# Varying a nanobody against a Bacteroidales PIN domain protein

A helix-borne phenylalanine, surrounded by acidic and polar neighbours, marks the binding site on this target, a PIN domain-containing protein from Bacteroidales. The binder is a nanobody (VHH).

Target sequence: MRYYLDTNVLIFFLLDNDQLSTDVFEIINDYSNSFYVSSIVVKEIIHLHKRGIIKESRFKTANDILSAIKKAGIEIKPLNEYHLIKYAEMIIPVHEHNDPNDHVIIAQAISDQMPIVSSDHQFKHYTHQGLNFIFNKR

Starting nanobody: QLQLVESGGGLVQAGGSLRLSCTASGSDLDMGWFRQGPGKEREFVAVILSESGTLYYVDSVKGRFTISRDNAKNTLYLQMNSLKSEDTAVYYCAAKRISHYRFHYWGKGTRVTVSS

Computed backbone of the complex, before any changes:
């Protein structure tokens, strides 16, 4: 099975497995599964690192983060025009989170017909639009 | 060089118990048990995280299996109670250094057969 990970789940996978639910831990440790992150997710984790939010001595530069993603066997998927067409068509609920990066990541997962693993319960609001959402309950 | 050596497998009647052990040299290892049943993919059974001591169990073994670790002996245990025919598999000890993201040290496996 091919899975997208959002930014927080990527951080939990790389740095803090304690934050993974049993279901997500099982998915990650099933070696028949393949894991992917949007290039938007990579942008977000680099941004968090530049702001000093990620407390990890192994991550001194952005290249260390990219190396960690590769060593974990996670593929980076670039944003493309088909993802942006889905994003343009997507209905964003009136009172949901105001994170445009999450909206694009969701659109990418819908467009690619791949489940996304996330700790953000707001992703459930997109399941009627084709999102296959795997909730990581912390 | 890390070496994982399993023991304790065997034939047991359904409802019975077995205790698996695995010796490993080294510190800062996340360790666990995986199993591969006939015609199936290798699957997660139980893991203990080195830094926190957090325990993970696959749902099918919760309440029946207990993972534990004797740090003084560098030995990982799996106590398997109330065994079912579905538990029949080759059981693998697995480890990773906490600086790594995937389990990458594997023992040779020990066979557990649960007869009805």
């Amino acid at each position: 099975m091919r899975y997208y990970l959002d930014t927080n789940v990527l951080i939990f996978f790389l740095l803090d497995n304690d934050q993974l639910s049993t279901d997500v831990f099982e998915i990650i440790n099933d070696y028949s599964n393949s894991f992917y992150v949007s290039s938007i997710v990579v942008k977000e984790i680099i941004h968090l690192h530049k702001r000093g939010i990620i407390k990890e001595s192994r991550f001194k530069t952005a290249n260390d983060i990219l190396s960690a993603i590769k060593k974990a066997g996670i593929e980076i998927k670039p944003l493309n025009e088909y993802h942006l067409i889905k994003y343009a068509e997507m209905i964003i609920p009136v009172h949901e989170h105001n994170d445009p990066n999450d909206h694009v990541i969701i659109a990418q997962a819908i467009s690619d017909q791949m489940p996304i693993v996330s700790s953000d319960h707001q992703f459930k609001h997109y399941t009627h639009q084709g999102l296959n959402f795997i909730f990581n309950k912390r | 060089q890390l070496q994982l050596v399993e023991s304790g497998g065997g034939l047991v009647q359904a409802g019975g118990s077995l205790r698996l052990s695995c010796t490993a040299s080294g510190s800062d290892l996340d360790m666990g048990w995986f199993r591969q049943g006939p015609g199936k993919e290798r699957e997660f059974v139980a893991v203990i995280l080195s830094e926190s001591g957090t325990l993970y169990y696959v749902d099918s073994v919760k309440g029946r299996f207990t993972i534990s670790r004797d740090n003084a002996k560098n030995t990982l245990y799996l106590q398997m109670n109330s065994l079912k025919s579905e538990d029949t598999a080759v059981y693998y000890c697995a480890a990773k250094r906490i600086s790594h993201y995937r389990f990458h040290y594997w023992g040779k496996g020990t066979r557990v057969t649960v007869s009805s």

Numbering runs sequentially along each chain and follows no antibody scheme. The phenylalanine, target F25, meets the nanobody's framework, while the binder's CDR2 and CDR3 loops cover the surrounding surface. All structures and binding outcomes here are computed, not measured. Each design is compared with its parent, the best design up to that point.

## 1. I98L

Consider I98L in CDR3, which is predicted to improve binding. Both isomers only graze target R58. Binder S52 and T54 lose hydrogen bonds to target D18, and S99 loses one to target R58, so the contacts do not explain the gain. This design becomes the parent.

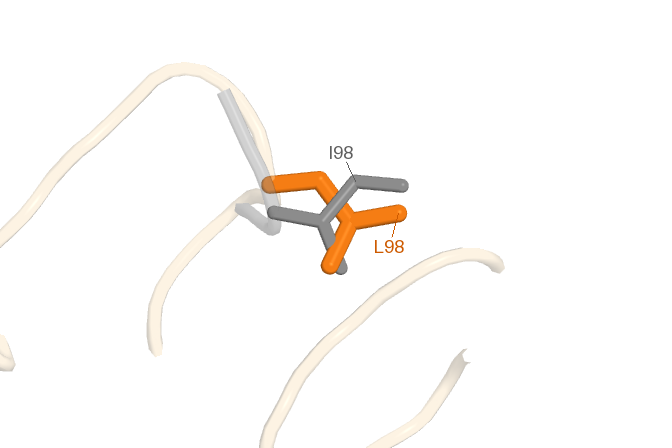
I98L has no target residue near enough to draw; close-ups show old side chains in gray, new ones in orange and target residues in blue. These views use one predicted model apiece and draw its polar contacts as dashes; the description keeps to bonds found in a majority of the models.

## 2. E51K

In this binder, E51K in CDR2 boosts predicted binding. The glutamate has no lasting partner, whereas lysine forms a salt bridge with target D16. Binder R102 also gains packing against target F13. A positive charge plausibly suits this acidic stretch, and K51 joins L98 in the parent.

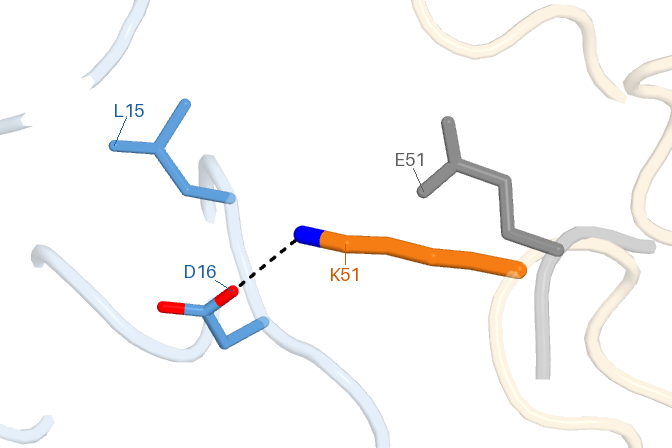
E51K is shown beside target L15 and D16.

## 3. R102Y

For the R102Y variant in CDR3, modelled binding deteriorates sharply. Arginine lies against target F13 and Y31 and hydrogen-bonds to the backbone of target I28. With tyrosine, no reliable complex emerges, perhaps because a rigid ring cannot reproduce both roles. R102 stays.

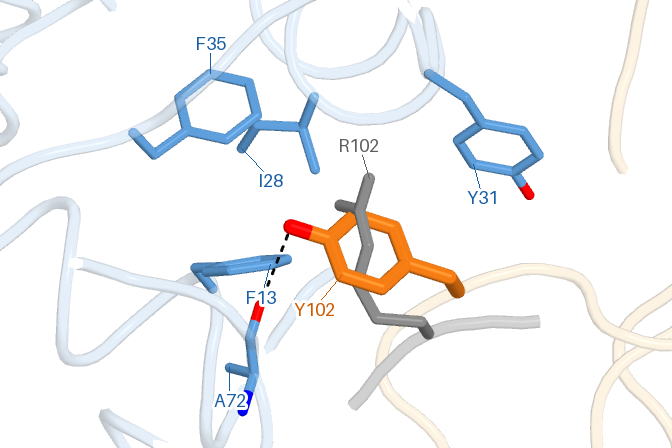
R102Y is shown with target F13, I28 and Y31.

## 4. Y56R

Upon the Y56R mutation, just after CDR2, the complex is predicted to form less readily. Tyrosine hydrogen-bonds to the target backbone at N17 and L20 and rests against target L20, T22 and F25. Arginine keeps these bonds and adds one to target D18, but loses the packing. The salt bridge from binder K51 also goes. New hydrogen bonds apparently cannot compensate, and Y56 stays.

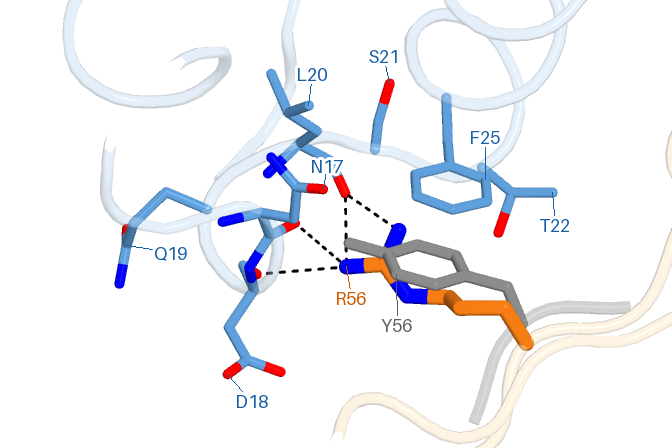
Y56R is shown with target N17, D18, L20, T22 and F25.

## 5. S99F

Consider S99F in CDR3, which is expected to worsen binding greatly. Serine scarcely reaches target R58. Phenylalanine contacts target L15, E56 and R58, and its backbone bonds to that of target L14, but binder L98 loses a backbone hydrogen bond to target R58. The bulky ring may gain its contacts by displacing the loop. S99 is retained.

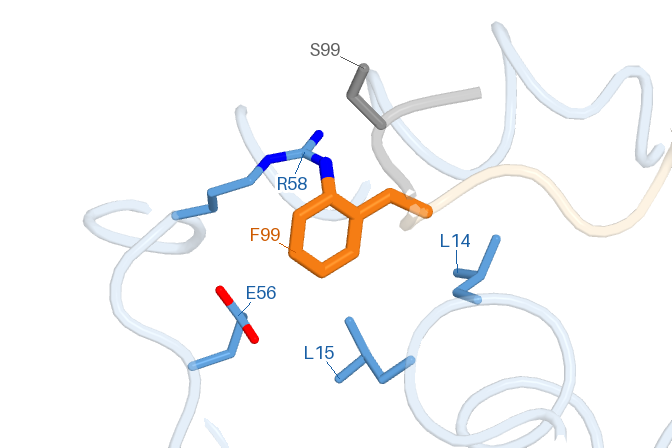
S99F is shown with target L14, L15, E56 and R58, the old binder laid onto the new pose.

## 6. R102L

In this binder, R102L greatly reduces predicted binding. Leucine touches target F13 and A72 but gives up arginine's contact with target Y31 and its bond to target I28. Binder K51 also loses its salt bridge. Hydrophobic contact alone seems insufficient here, and the parent stands.

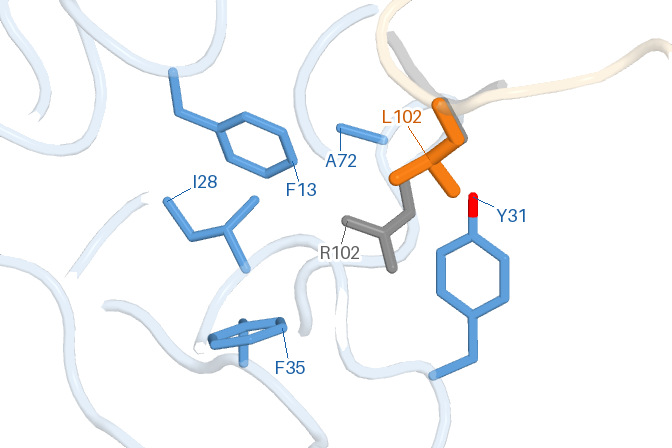
R102L is shown with target F13, I28, Y31 and A72.

## 7. T54K

For the T54K variant in CDR2, computed binding persists essentially unchanged. Threonine rests against target D18, while lysine hydrogen-bonds to that residue's backbone. Binder S52 likewise trades packing for a hydrogen bond, and K51 loses its salt bridge. Gains and losses may cancel, and the parent keeps T54.

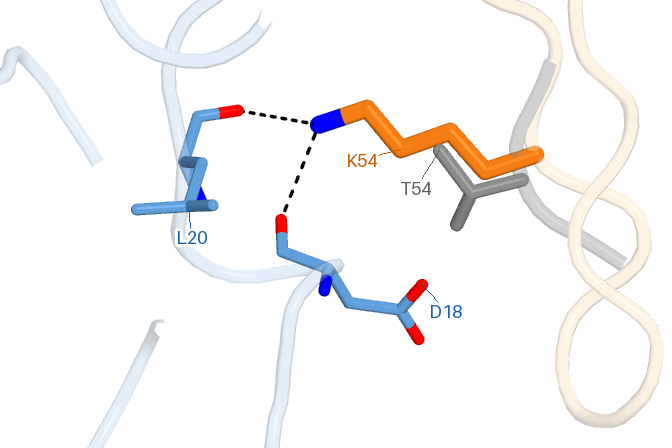
T54K is shown beside target D18 and L20.

## 8. S52H and Y56L

Upon combining S52H in CDR2 with Y56L, the complex is expected to form less readily. Histidine contacts target D18 as serine does. Leucine still reaches target F25 but lacks tyrosine's hydrogen bonds and its packing against target L20 and T22. These losses offer a likely reason, although the mutations' effects cannot be separated. Neither is kept.

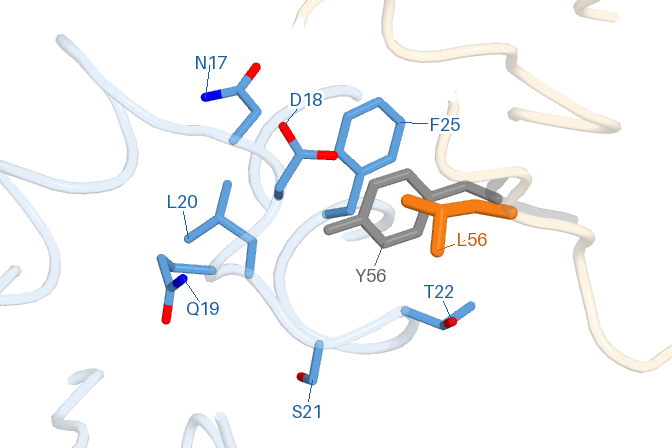
Y56L is shown with target N17, L20, T22 and F25.

## 9. F103R

Consider F103R in CDR3, which is predicted to weaken binding severely. Phenylalanine lies against target N29, and its backbone hydrogen-bonds to target Y31. The variant cannot be placed on the target with confidence. A flexible, charged chain probably substitutes poorly for the flat ring, and F103 stays.

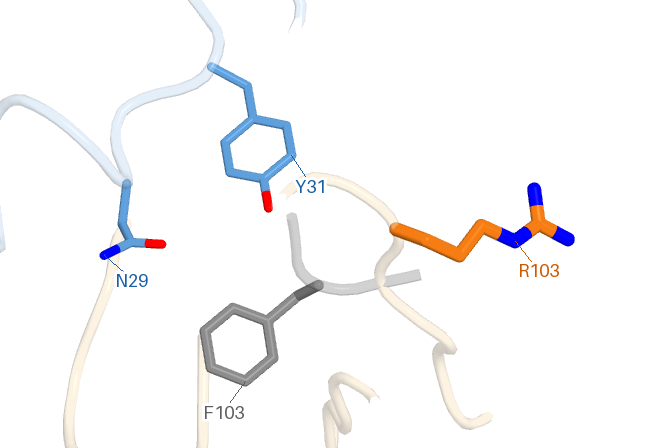
F103R is shown with target N29 and Y31, the variant laid onto the parent's pose.

## 10. R102M

In this binder, R102M sharply reduces modelled binding, and no dependable arrangement of the complex results. Methionine is long and flexible, but its side chain cannot donate arginine's hydrogen bond to target I28, which suggests that the polar tip matters. The mutation is dropped.

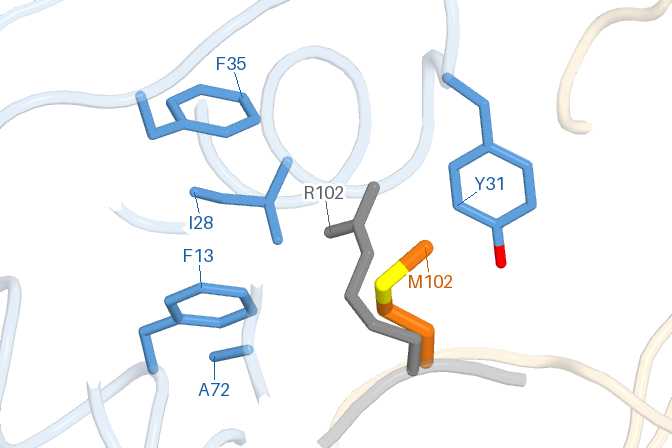
R102M is shown with target F13, I28 and Y31.

## 11. L98M and F103L

For the variant carrying L98M and F103L, predicted binding deteriorates greatly. In the parent, the backbones at these positions bond to target R58 and Y31, respectively, and the ring covers target N29. Although both replacements are hydrophobic, the complex has no trustworthy model. Neither mutation can be blamed individually, and both are dropped.

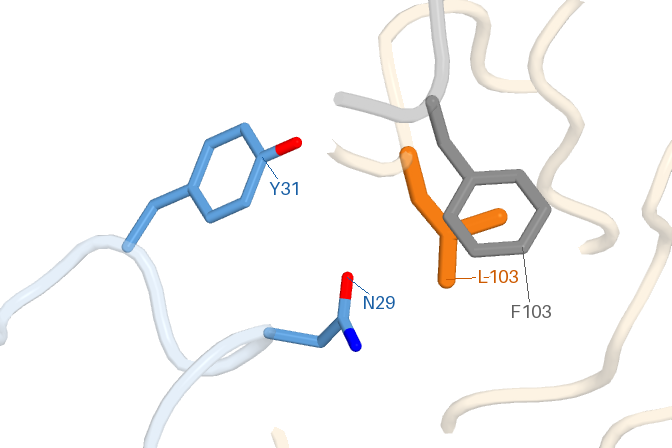
F103L is shown beside target N29 and Y31.

## 12. L98Q

Upon the L98Q mutation, the modelled complex forms less readily. Leucine's backbone bond to target R58 disappears, and glutamine finds no stable contact. Binder K51 and R102 also lose contacts with target D16 and F13, respectively. Leucine may help by shaping CDR3, since both isoleucine and glutamine fare worse. L98 stays.

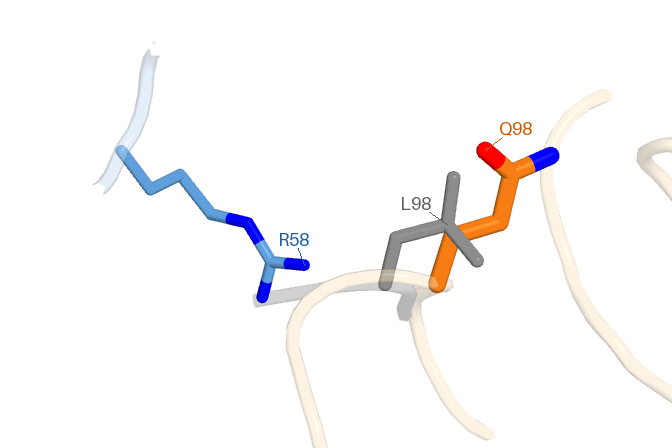
L98Q is shown beside target R58.

## 13. Y56T

Consider Y56T, which is expected to worsen binding greatly. The variant has no convincing placement on the target. Threonine retains a hydroxyl but is probably too short to reach the target backbone at N17 and L20 while covering target F25. The parent stands.

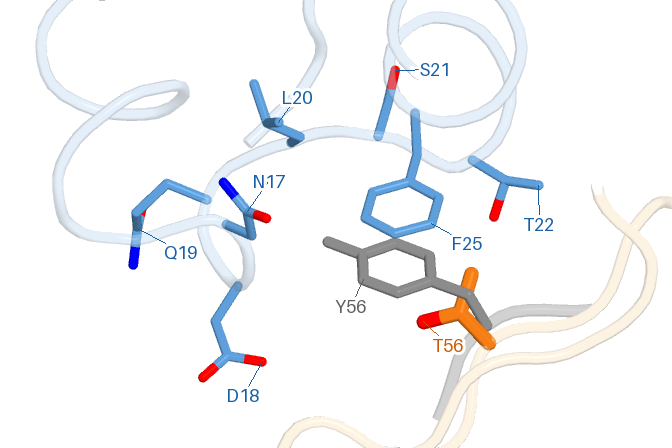
Y56T is shown with target N17, L20, T22 and F25.

## 14. F103Y

In this binder, F103Y reduces predicted binding. The backbone bond to target Y31 survives, but packing against target N29 is lost. The added hydroxyl may shift the ring, although it costs less than replacing the ring with arginine. F103 is retained.

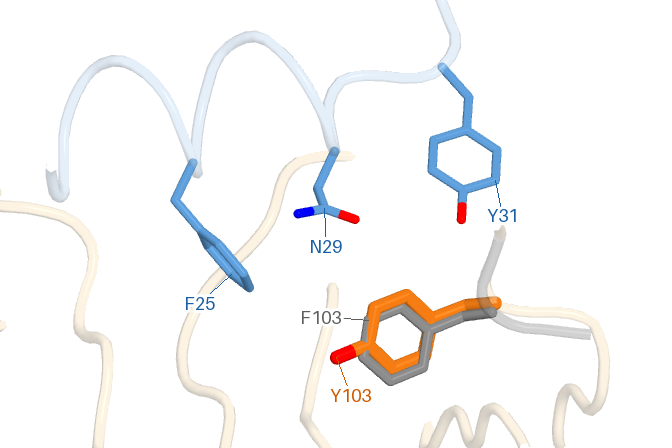
F103Y is shown with target F25, N29 and Y31.

## 15. Y56V and S99E

For the variant carrying Y56V and S99E, computed binding deteriorates steeply, and the binder's placement is uncertain. Valine removes the ring and hydroxyl with which tyrosine meets the target, while glutamate adds charge where serine only brushes target R58. Other results at position 56 suggest that losing tyrosine contributes, but this pair does not isolate it. Neither mutation is kept.

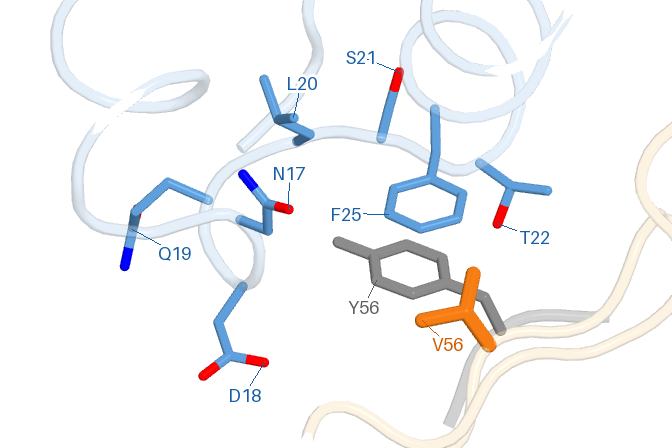
Y56V is shown with target N17, L20, T22 and F25.

## 16. T54K and H100D

Upon combining T54K with H100D in CDR3, the complex is predicted to form more readily. Histidine has no persistent contact, whereas aspartate forms a salt bridge with target K71, which also bonds to the backbone of binder S99. K54 keeps threonine's packing against target D18 and bonds to its backbone, although binder K51 loses its salt bridge.

Because T54K alone changes little in the same parent, H100D probably supplies the gain, by itself or in concert with K54. Both enter the parent.

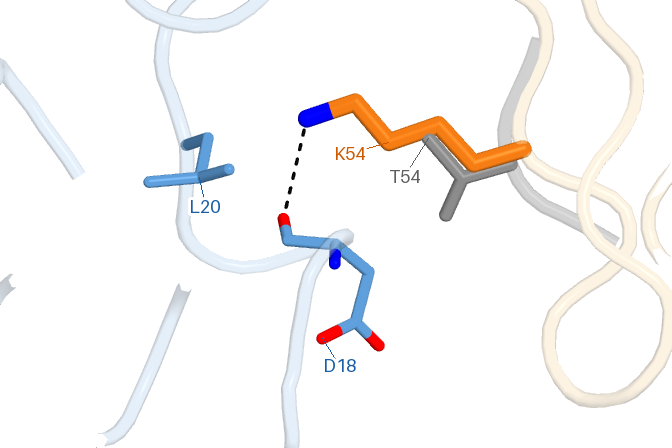
T54K is shown beside target D18 and L20.

## 17. Y101R

Consider Y101R in CDR3, which greatly worsens predicted binding. Tyrosine nestles among target L14, A68, K71 and A72. Arginine instead contacts target F13 and A72, bonding to the latter's backbone, while binder S99 and R102 lose their hydrogen bonds to target K71 and I28. The ring may therefore position its neighbours as well as itself. Y101 stays.

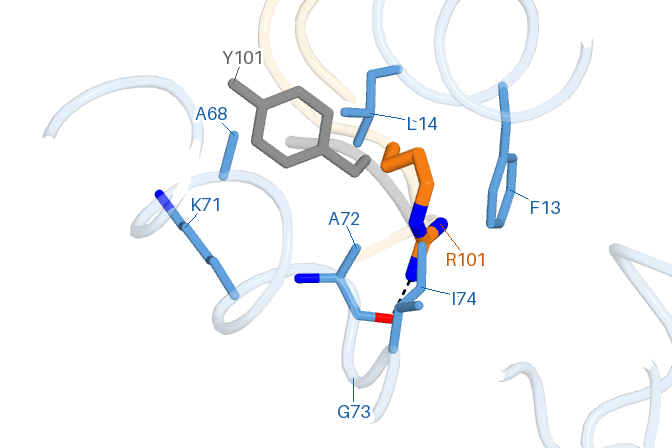
Y101R is shown with target F13, L14, A68, K71 and A72.

## What this target wants from a binder

Design 16 is the best overall. It carries I98L, E51K, T54K and H100D, has a confidently modelled interface, and is predicted to bind far better than the starting nanobody.

Final sequence: QLQLVESGGGLVQAGGSLRLSCTASGSDLDMGWFRQGPGKEREFVAVILSKSGKLYYVDSVKGRFTISRDNAKNTLYLQMNSLKSEDTAVYYCAAKRLSDYRFHYWGKGTRVTVSS

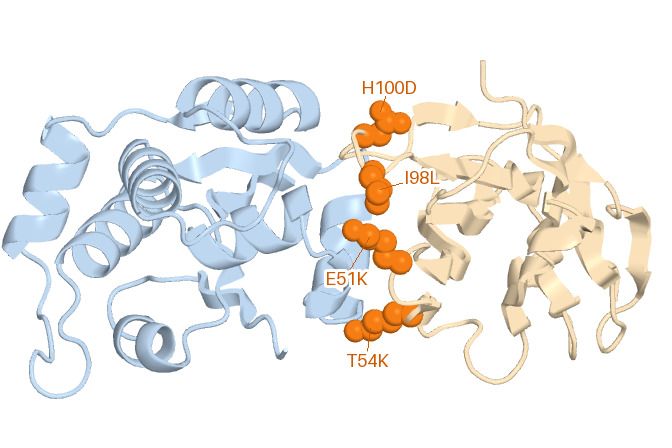
The final complex shows the target in pale blue and the binder in pale orange, with the side chains from I98L, E51K, T54K and H100D as orange spheres.

The predictions favor an interface carried by binder Y56, Y101, R102 and F103. Position 56 is best served by tyrosine, which combines packing around target F25 with hydrogen bonds to the target backbone. Position 101 favors tyrosine against target L14 and A72. Position 102 favors arginine, which lies along aromatic residues and bonds to target I28, and position 103 favors an unsubstituted phenyl ring against target N29.

Around this core, the models favor leucine at binder position 98 and complementary charges: lysine at 51 near the acidic stretch, though its salt bridge does not persist, and aspartate at 100 facing target K71, tested together with K54. They argue against a bulky ring at 99 and against replacing the core residues, even when the substitute looks similar or offers new contacts.